# Shaping a nanobody interface against a siderophore-interacting protein

The target is a siderophore-interacting protein C-terminal domain-containing protein from Actinomycetes, and the binder is a nanobody (VHH) of 118 residues.

Target sequence, possibly a single domain: MDTSLETRGTRAERRAARQRSHHLVTADEHSLTELEVFLTTLPLCASGRIFIEVPEVADIGVIDAPGRMTVTWLAREQRSGAPGSGRACAPGQALARATCAWADEMMCDDEIETHVTLLGSYLGTADIIDHLTSALEISPALIHAPERFGLLPADR

Starting nanobody: QVQLQESGGGLVQPGGSLRLSCAASGFIVEDSNMSWVRQAPGEGREWVSSILPTGGTTYYADSVKGRFTIARDNVKNTLYLLMDSLKSDDTAVYYCARQDDVTYRLSWGQGTQVTVSS

A model of the two together, with the target as the first chain:
Amino acid sequence: MDTSLETRGTRAERRAARQRSHHLVTADEHSLTELEVFLTTLPLCASGRIFIEVPEVADIGVIDAPGRMTVTWLAREQRSGAPGSGRACAPGQALARATCAWADEMMCDDEIETHVTLLGSYLGTADIIDHLTSALEISPALIHAPERFGLLPADR
Amino acid sequence: QVQLQESGGGLVQPGGSLRLSCAASGFIVEDSNMSWVRQAPGEGREWVSSILPTGGTTYYADSVKGRFTIARDNVKNTLYLLMDSLKSDDTAVYYCARQDDVTYRLSWGQGTQVTVSS
């Protein structure tokens, strides 16, 4: 379960184990099945944030996620994740803005290693990757995106 | 230094075909993640197709699968998009994109206009 040979060590080792279970996940209406499959691979103690962009409030549903993960739904029709912006938002823009804002607040601490899984649209995913690697200097090894988009080096 | 130049767009009737080219310099197309992306008037940009460096695996959006083919010519350092059975919904500016393998930022060409009109 969580009985890896090293998880019973020092305070630093236990902290590292908790940090490895911290996740930032994005999805949209086209990847809900992929999201559900991914979430089944997570331990029950996994923590973090899931952002899901959908076209309409009526599309907001229920996702079975580990209890320590917060699910935030973004309905494109209502607003694009930036309240009061007034700008027309293409699919993926609300998701990218919300995700990057969360990352700015929550991933600025070197003690917390967050694993990032990006299942949204091509351009939204590209924007998030650029932000995480350029502005926050997050290791690309911690970022996962669909191979079909070709947005990460193939030799990883 | 990195340059991408799309060409081959034009006006075509529904059911017609076009071949788009993306001439590249400053990097090796064969070694890069290369994509085609399009933007219809008043719409956001839509991913169309990608070709991966090793093995040349190709991927397509559902809206173009079976009609479009991505290819590259490594001797000419050029990316192609072969478009068949064109529909009015395919009207857009088409861009080729390359992701930088150090910064992960996308580089874009100037785009080429494809117009499908009866």

Residues are numbered sequentially along each chain, without an antibody numbering scheme. The site on the target combines a helical surface, including Tyr122, Leu123, Ala126, Ile129, Thr133 and Pro140, with a stretch from Glu147 to Pro153 that passes from helix into loop. The nanobody meets it with all three CDR loops and part of its framework.

All structures and binding outcomes here are computed predictions rather than measurements. Each variant makes one edit to the baseline, the best design so far, and is compared with it.

## CDR1 and the target's loop backbone

The first variant changes Asn33 to Met. In the baseline, this CDR1 asparagine lies against target Gly150 and hydrogen-bonds to the backbone of Gly150 and Leu152. After the edit, the predicted affinity is far lower. The model cannot place the variant reliably, perhaps because methionine lacks the amide that pairs with the loop's backbone.

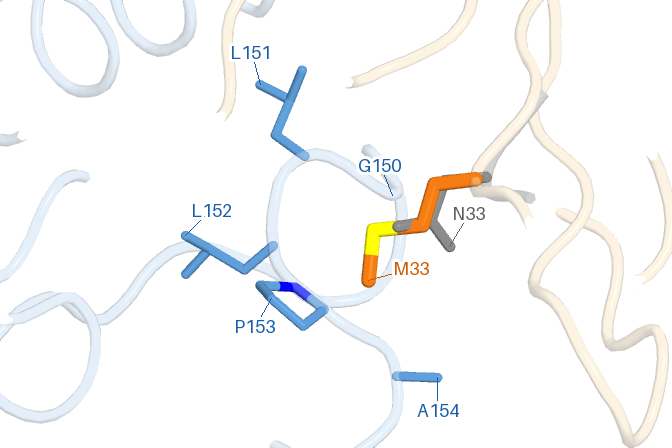
Asn33 to Met beside target Gly150 to Ala154, with the old side chain in gray, the new one in orange and target residues in blue. In every panel, a dashed line is a polar contact in that particular model; the text goes by what most predictions agree on, which may be fewer bonds.

Asn33 to Trp presents a large aromatic ring to the same backbone groups. Put simply, the binder is expected to stick less tightly. Its pose is uncertain. Tryptophan can donate a hydrogen bond, but probably not from where the short amide does.

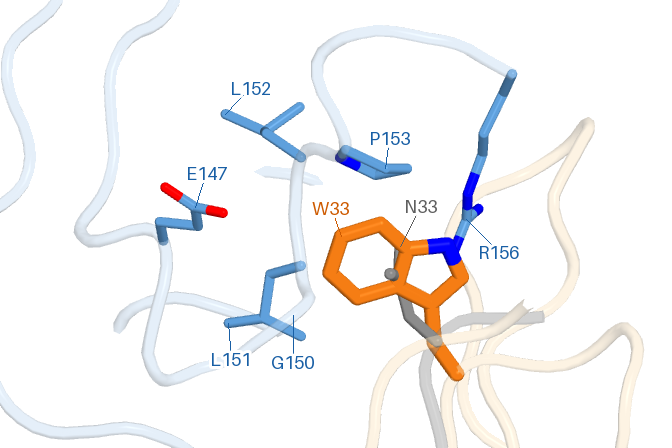
Asn33 to Trp, with target Glu147, Gly150 to Pro153, and Arg156.

Asn33 to His offers target Gly150 and Leu152 a smaller, polar ring. The model estimates that this diminishes binding, and again gives no dependable pose. Polarity alone seems insufficient without asparagine's geometry.

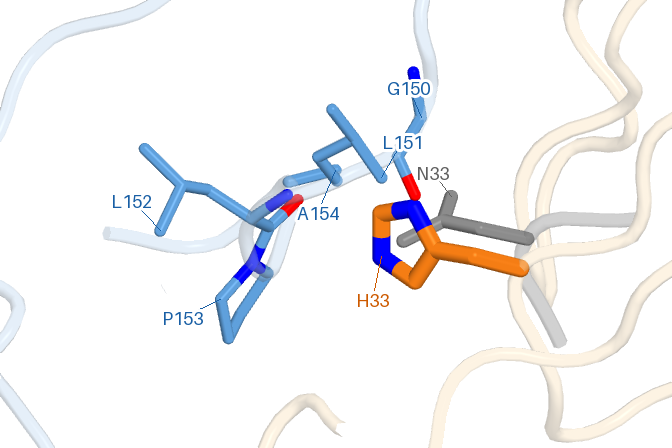
Asn33 to His beside target Gly150 to Ala154.

## Around target Glu147, Gly150 and Tyr122

Leu52 to Ile moves the branch point of a CDR2 side chain that rests on target Glu147. With isoleucine in place, the modelled binder plausibly binds about as well as before. Ile52 only grazes target Glu147 and Gly150, suggesting that close packing here matters little. The baseline keeps leucine.

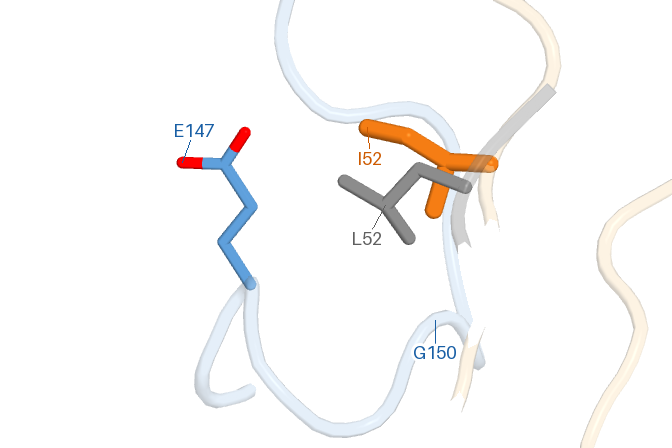
Leu52 to Ile, with target Glu147 and Gly150.

Ala97 to Leu enlarges a residue at the base of CDR3 that just brushes target Tyr122. After the edit, the predicted affinity is about the same. Leucine makes only glancing contact with target Tyr122 and Leu123. Meanwhile binder Ser35 stops packing against Tyr122, and target Leu152 loses its hydrogen bond with binder Gln99 and its packing with binder Tyr104. The extra bulk appears to bring no net benefit, and alanine stays.

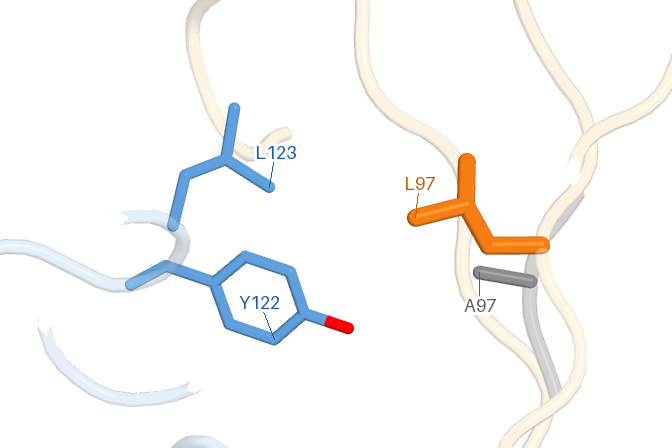
Ala97 to Leu, with target Tyr122 and Leu123.

Tyr59 to Gln replaces a CDR2 residue that hydrogen-bonds to target Glu147 and lies across both Glu147 and Arg148. In short, the binder is predicted to stick far less tightly. No trustworthy pose emerges. Glutamine can form hydrogen bonds, but it probably cannot replace the reach and flat surface of tyrosine.

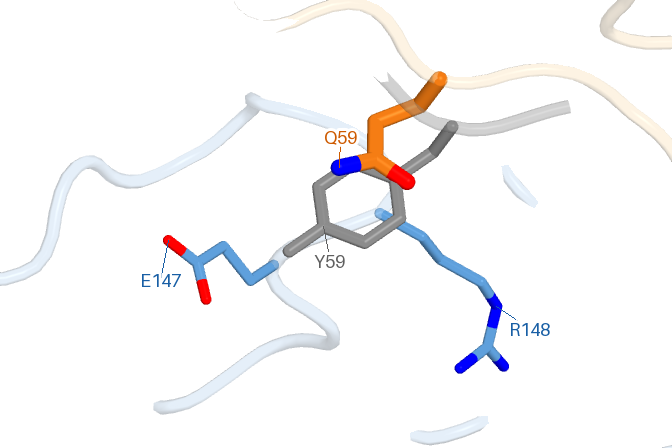
Tyr59 to Gln, with target Glu147 and Arg148.

Asn33 to Glu puts a negative charge where the amide meets the backbone of target Gly150 and Leu152. The model estimates a large loss of binding and leaves the pose unresolved. A carboxylate cannot donate hydrogen bonds and may repel backbone carbonyls. Like the other replacements, it lacks the compact amide that this position seems to need.

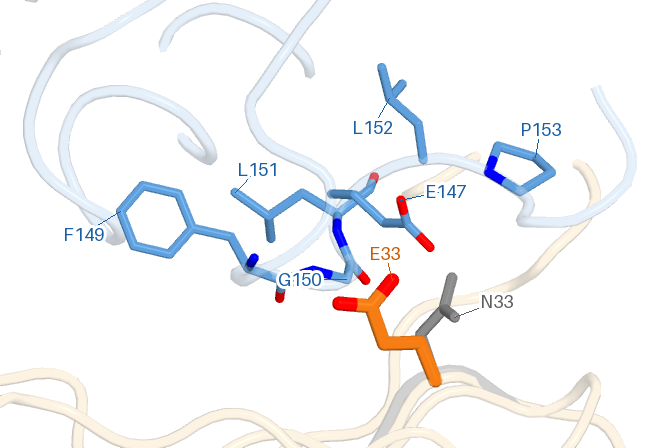
Asn33 to Glu, laid onto the baseline's pose, with target Glu147 and Phe149 to Pro153.

## CDR3 and the patch around target Ile129

Tyr104 to Leu changes a CDR3 residue that nestles among target Ile129, Thr133, Pro140, Leu152 and Pro153. With leucine in place, the modelled binder plausibly binds far better, and this variant becomes the baseline. Leu104 keeps all those neighbours except Leu152, while binder Gln99 loses its hydrogen bonds to the backbone of target Leu151 and Leu152. These losses do not explain the gain. One possibility is that the mostly nonpolar patch accommodates a compact aliphatic group more easily than a long ring with a polar tip.

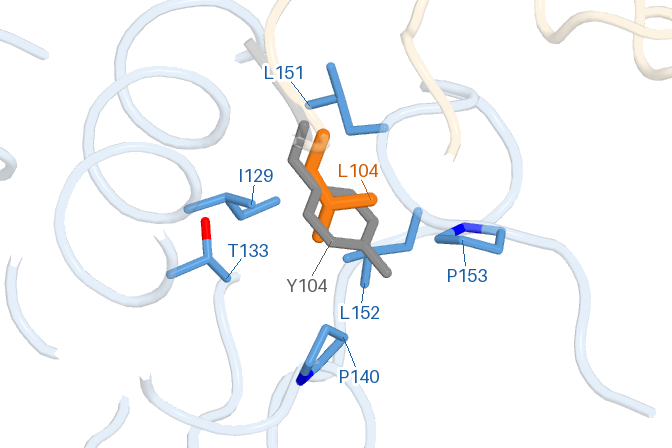
Tyr104 to Leu among target Ile129, Thr133, Pro140 and Leu151 to Pro153.

## The helical face from target Tyr122 to Asp130

Ser35 to Asn lengthens a CDR1 residue that, in the Leu104 baseline, sits against target Tyr122. After the edit, the predicted affinity is far lower. Yet Asn35 keeps that packing and adds a hydrogen bond to Tyr122, and binder Gln99 regains its bonds to the target backbone. Binder Leu106, however, loses contact with target Leu151. The larger residue may crowd the interface and shift its packing, at a cost that added hydrogen bonds do not repay.

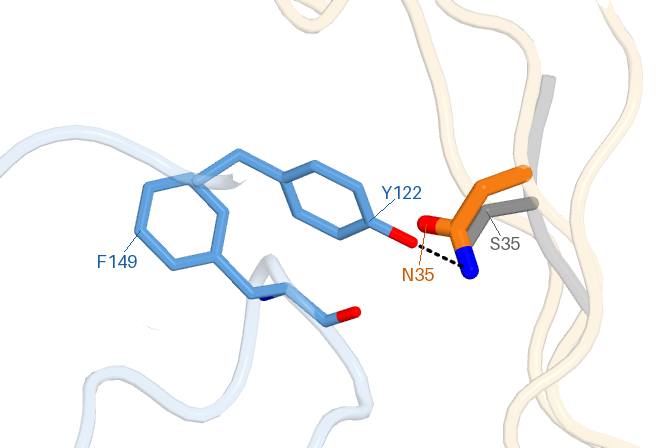
Ser35 to Asn, with target Tyr122 and Phe149.

Ser35 to Tyr places an aromatic ring where serine touches target Tyr122. Put simply, the binder is expected to hold far less tightly. It has no reliable pose, and the likely reason is too little room for the ring.

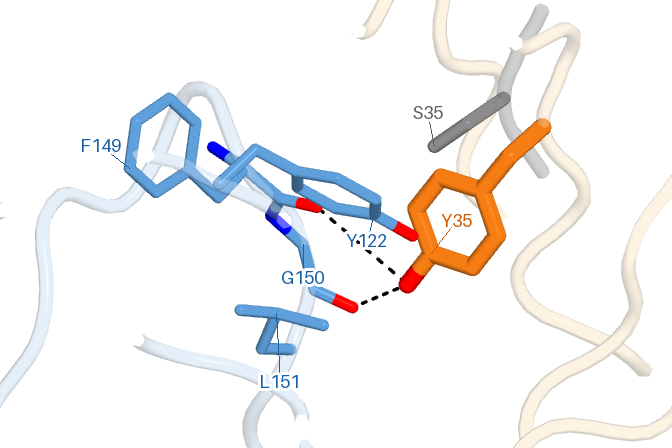
Ser35 to Tyr, with target Tyr122 and Phe149 to Leu151.

Arg105 to Tyr changes a CDR3 residue that lies against target Asp130 and forms a salt bridge with it. The model estimates that binding is greatly diminished. Tyr105 makes no lasting contact with the target, although binder Gln99 recovers a hydrogen bond to the backbone of target Leu151. The loss probably reflects the missing charge pair, which a neutral ring cannot supply.

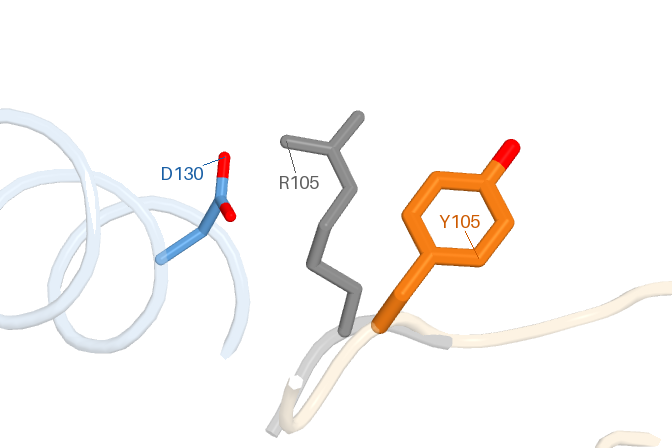
Arg105 to Tyr, with target Asp130.

Ser35 to Met exchanges the serine beside target Tyr122 for a flexible, nonpolar chain. With methionine in place, predicted binding is far worse. The model settles on no clear arrangement, and flexibility apparently does not offset the added volume.

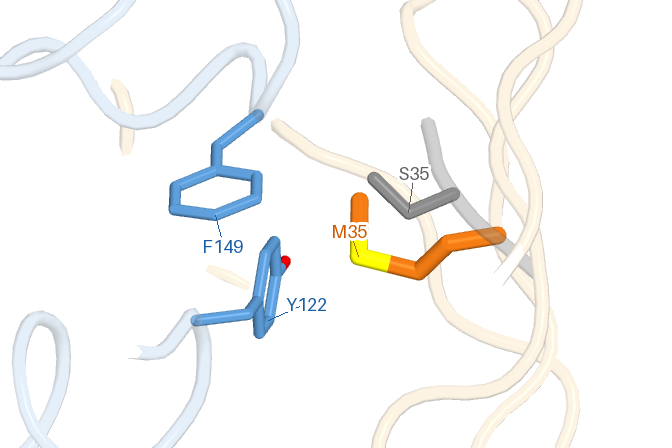
Ser35 to Met, with target Tyr122 and Phe149.

Leu106 to Tyr alters a CDR3 residue that bridges the target's helix and loop, touching Tyr122, Ala126 and Leu151. After the edit, the computed affinity is far lower. The new contacts are uncertain, but a rigid ring with a hydroxyl may fit poorly in this largely hydrophobic space.

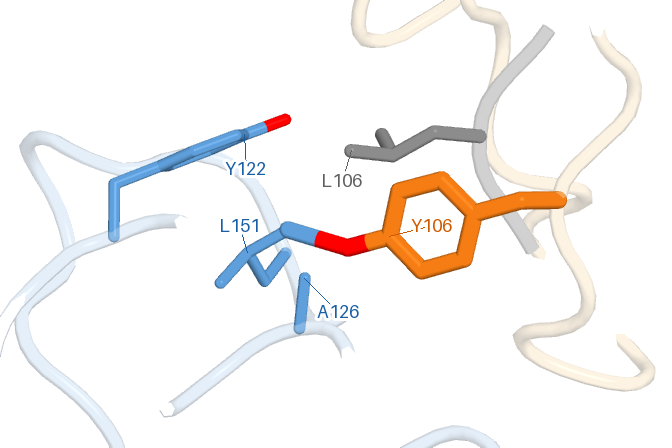
Leu106 to Tyr among target Tyr122, Ala126 and Leu151.

Leu106 to Ala trims the same bridging side chain to a methyl group. This binder is expected to stick far less tightly, and it cannot be placed with confidence. Alanine probably leaves the space unfilled. Together, the tyrosine and alanine variants suggest a need for leucine's size and shape.

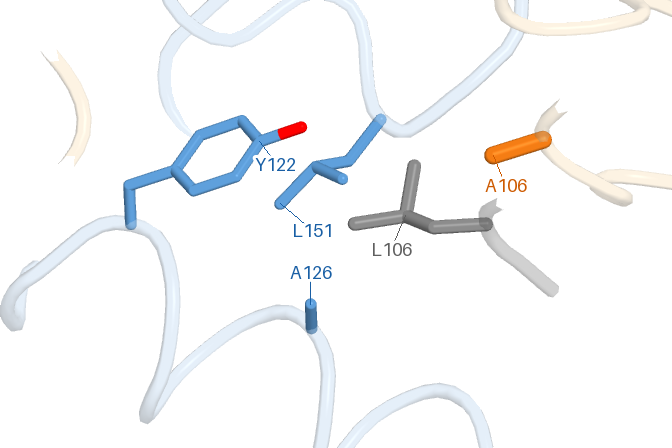
Leu106 to Ala among target Tyr122, Ala126 and Leu151.

## CDR1 and CDR2 near target Glu147 to Phe149

Tyr59 to Asp substitutes a short acid for the ring that covers target Glu147 and Arg148. The model estimates a large drop in binding, with no dependable pose. Aspartate might in principle pair with the arginine, but it could also repel the glutamate. Since neutral glutamine fares badly too, loss of the tyrosine's packing and reach is the simpler explanation.

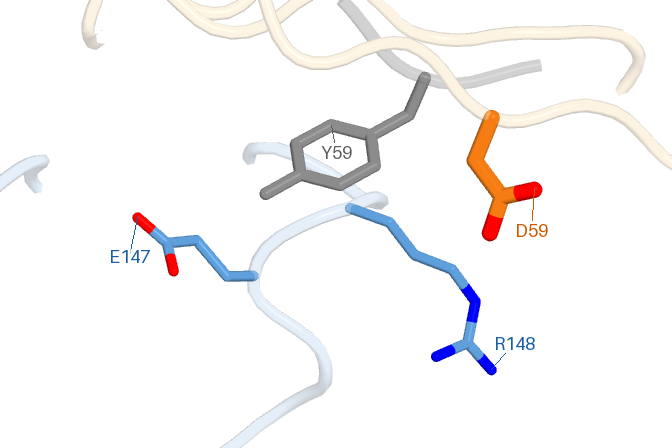
Tyr59 to Asp, with target Glu147 and Arg148.

Ser35 to Lys brings a long, positive side chain to the contact with target Tyr122. With lysine in place, the modelled binder plausibly binds far worse. Its placement is unresolved. Burying a charge may add to the cost, but every replacement tried here is larger than serine, so limited space is the likeliest common cause.

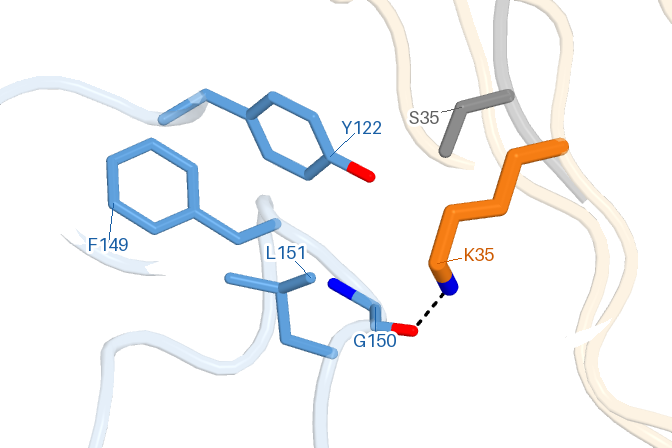
Ser35 to Lys, with target Tyr122 and Phe149 to Leu151.

Ser50 to Thr adds a methyl group to a CDR2 residue that hydrogen-bonds to the backbone of target Arg148 and Phe149. After the edit, the predicted affinity is higher, and Thr50 joins Leu104 in the baseline. Threonine keeps the bond to Arg148 and trades the bond to Phe149 for packing against that residue. The methyl group probably supplies useful nonpolar contact while the hydroxyl still serves the backbone.

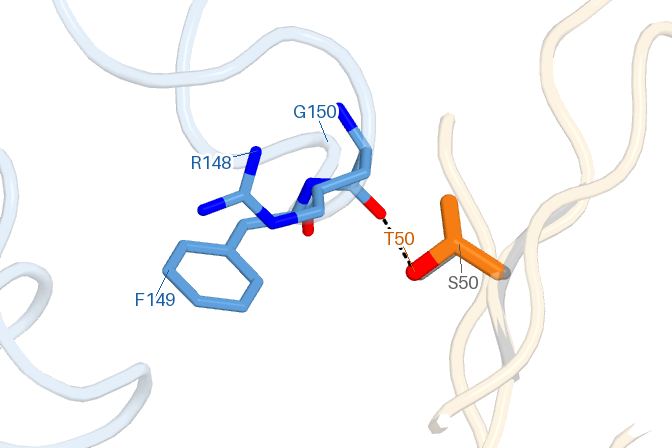
Ser50 to Thr, with target Arg148, Phe149 and Gly150.

## CDR3 and the target's loop side chains

Gln99 to Met changes a CDR3 residue that now rests on target Leu151 and Leu152 without hydrogen-bonding to them. Put simply, the binder is predicted to stick more tightly, and the edit is kept. Met99 retains both neighbours and also reaches target Pro153. A nonpolar chain likely suits this surface better than an amide with no bonding partner on the target. The result may depend on the earlier edits, since Gln99 does bond to this loop in the starting design.

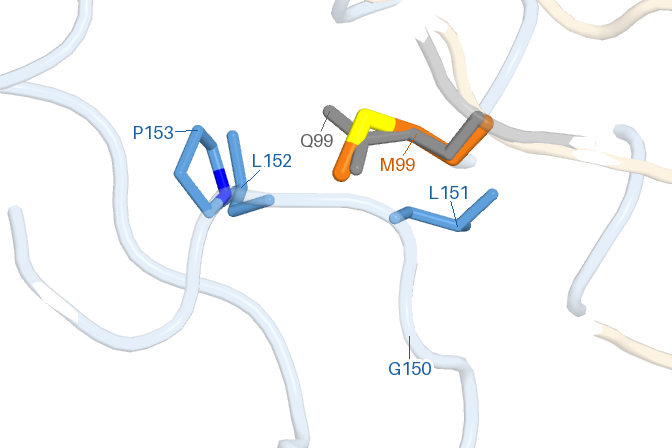
Gln99 to Met beside target Gly150 to Pro153.

## The whole interface

The best design combines Tyr104 to Leu, Ser50 to Thr and Gln99 to Met. It is predicted to bind far better than the starting nanobody, and its interface is modelled with confidence.

Final nanobody: QVQLQESGGGLVQPGGSLRLSCAASGFIVEDSNMSWVRQAPGEGREWVSTILPTGGTTYYADSVKGRFTIARDNVKNTLYLLMDSLKSDDTAVYYCARMDDVTLRLSWGQGTQVTVSS

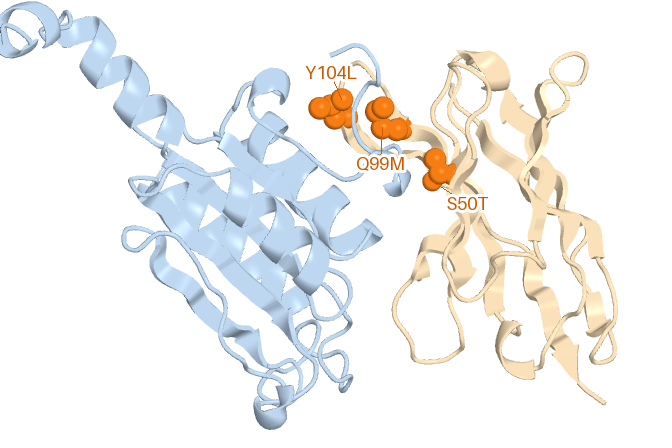
The final complex, with the target in pale blue, the binder in pale orange and the side chains that differ from the start as orange spheres.

Against this target, the predictions favor medium-sized nonpolar side chains in CDR3: Leu104 on the patch around target Ile129 and Pro140, Met99 along target Leu151 to Pro153, and Leu106 between helix and loop. They also favor specific polar partners: the amide of Asn33 for the target's loop backbone, the ring and hydroxyl of Tyr59 for target Glu147 and Arg148, the hydroxyl and methyl of Thr50 for target Arg148 and Phe149, and the positive charge of Arg105 for target Asp130. Framework residues Val37, Arg45, Trp47 and Trp108 cover target Tyr122 and Leu123, though no variant tests them.

Binder positions 52 and 97 tolerate the aliphatic edits tried, with no predicted gain. The predictions argue against enlarging Ser35, replacing Asn33 or Tyr59, removing the charge of Arg105, or making Leu106 much larger or smaller.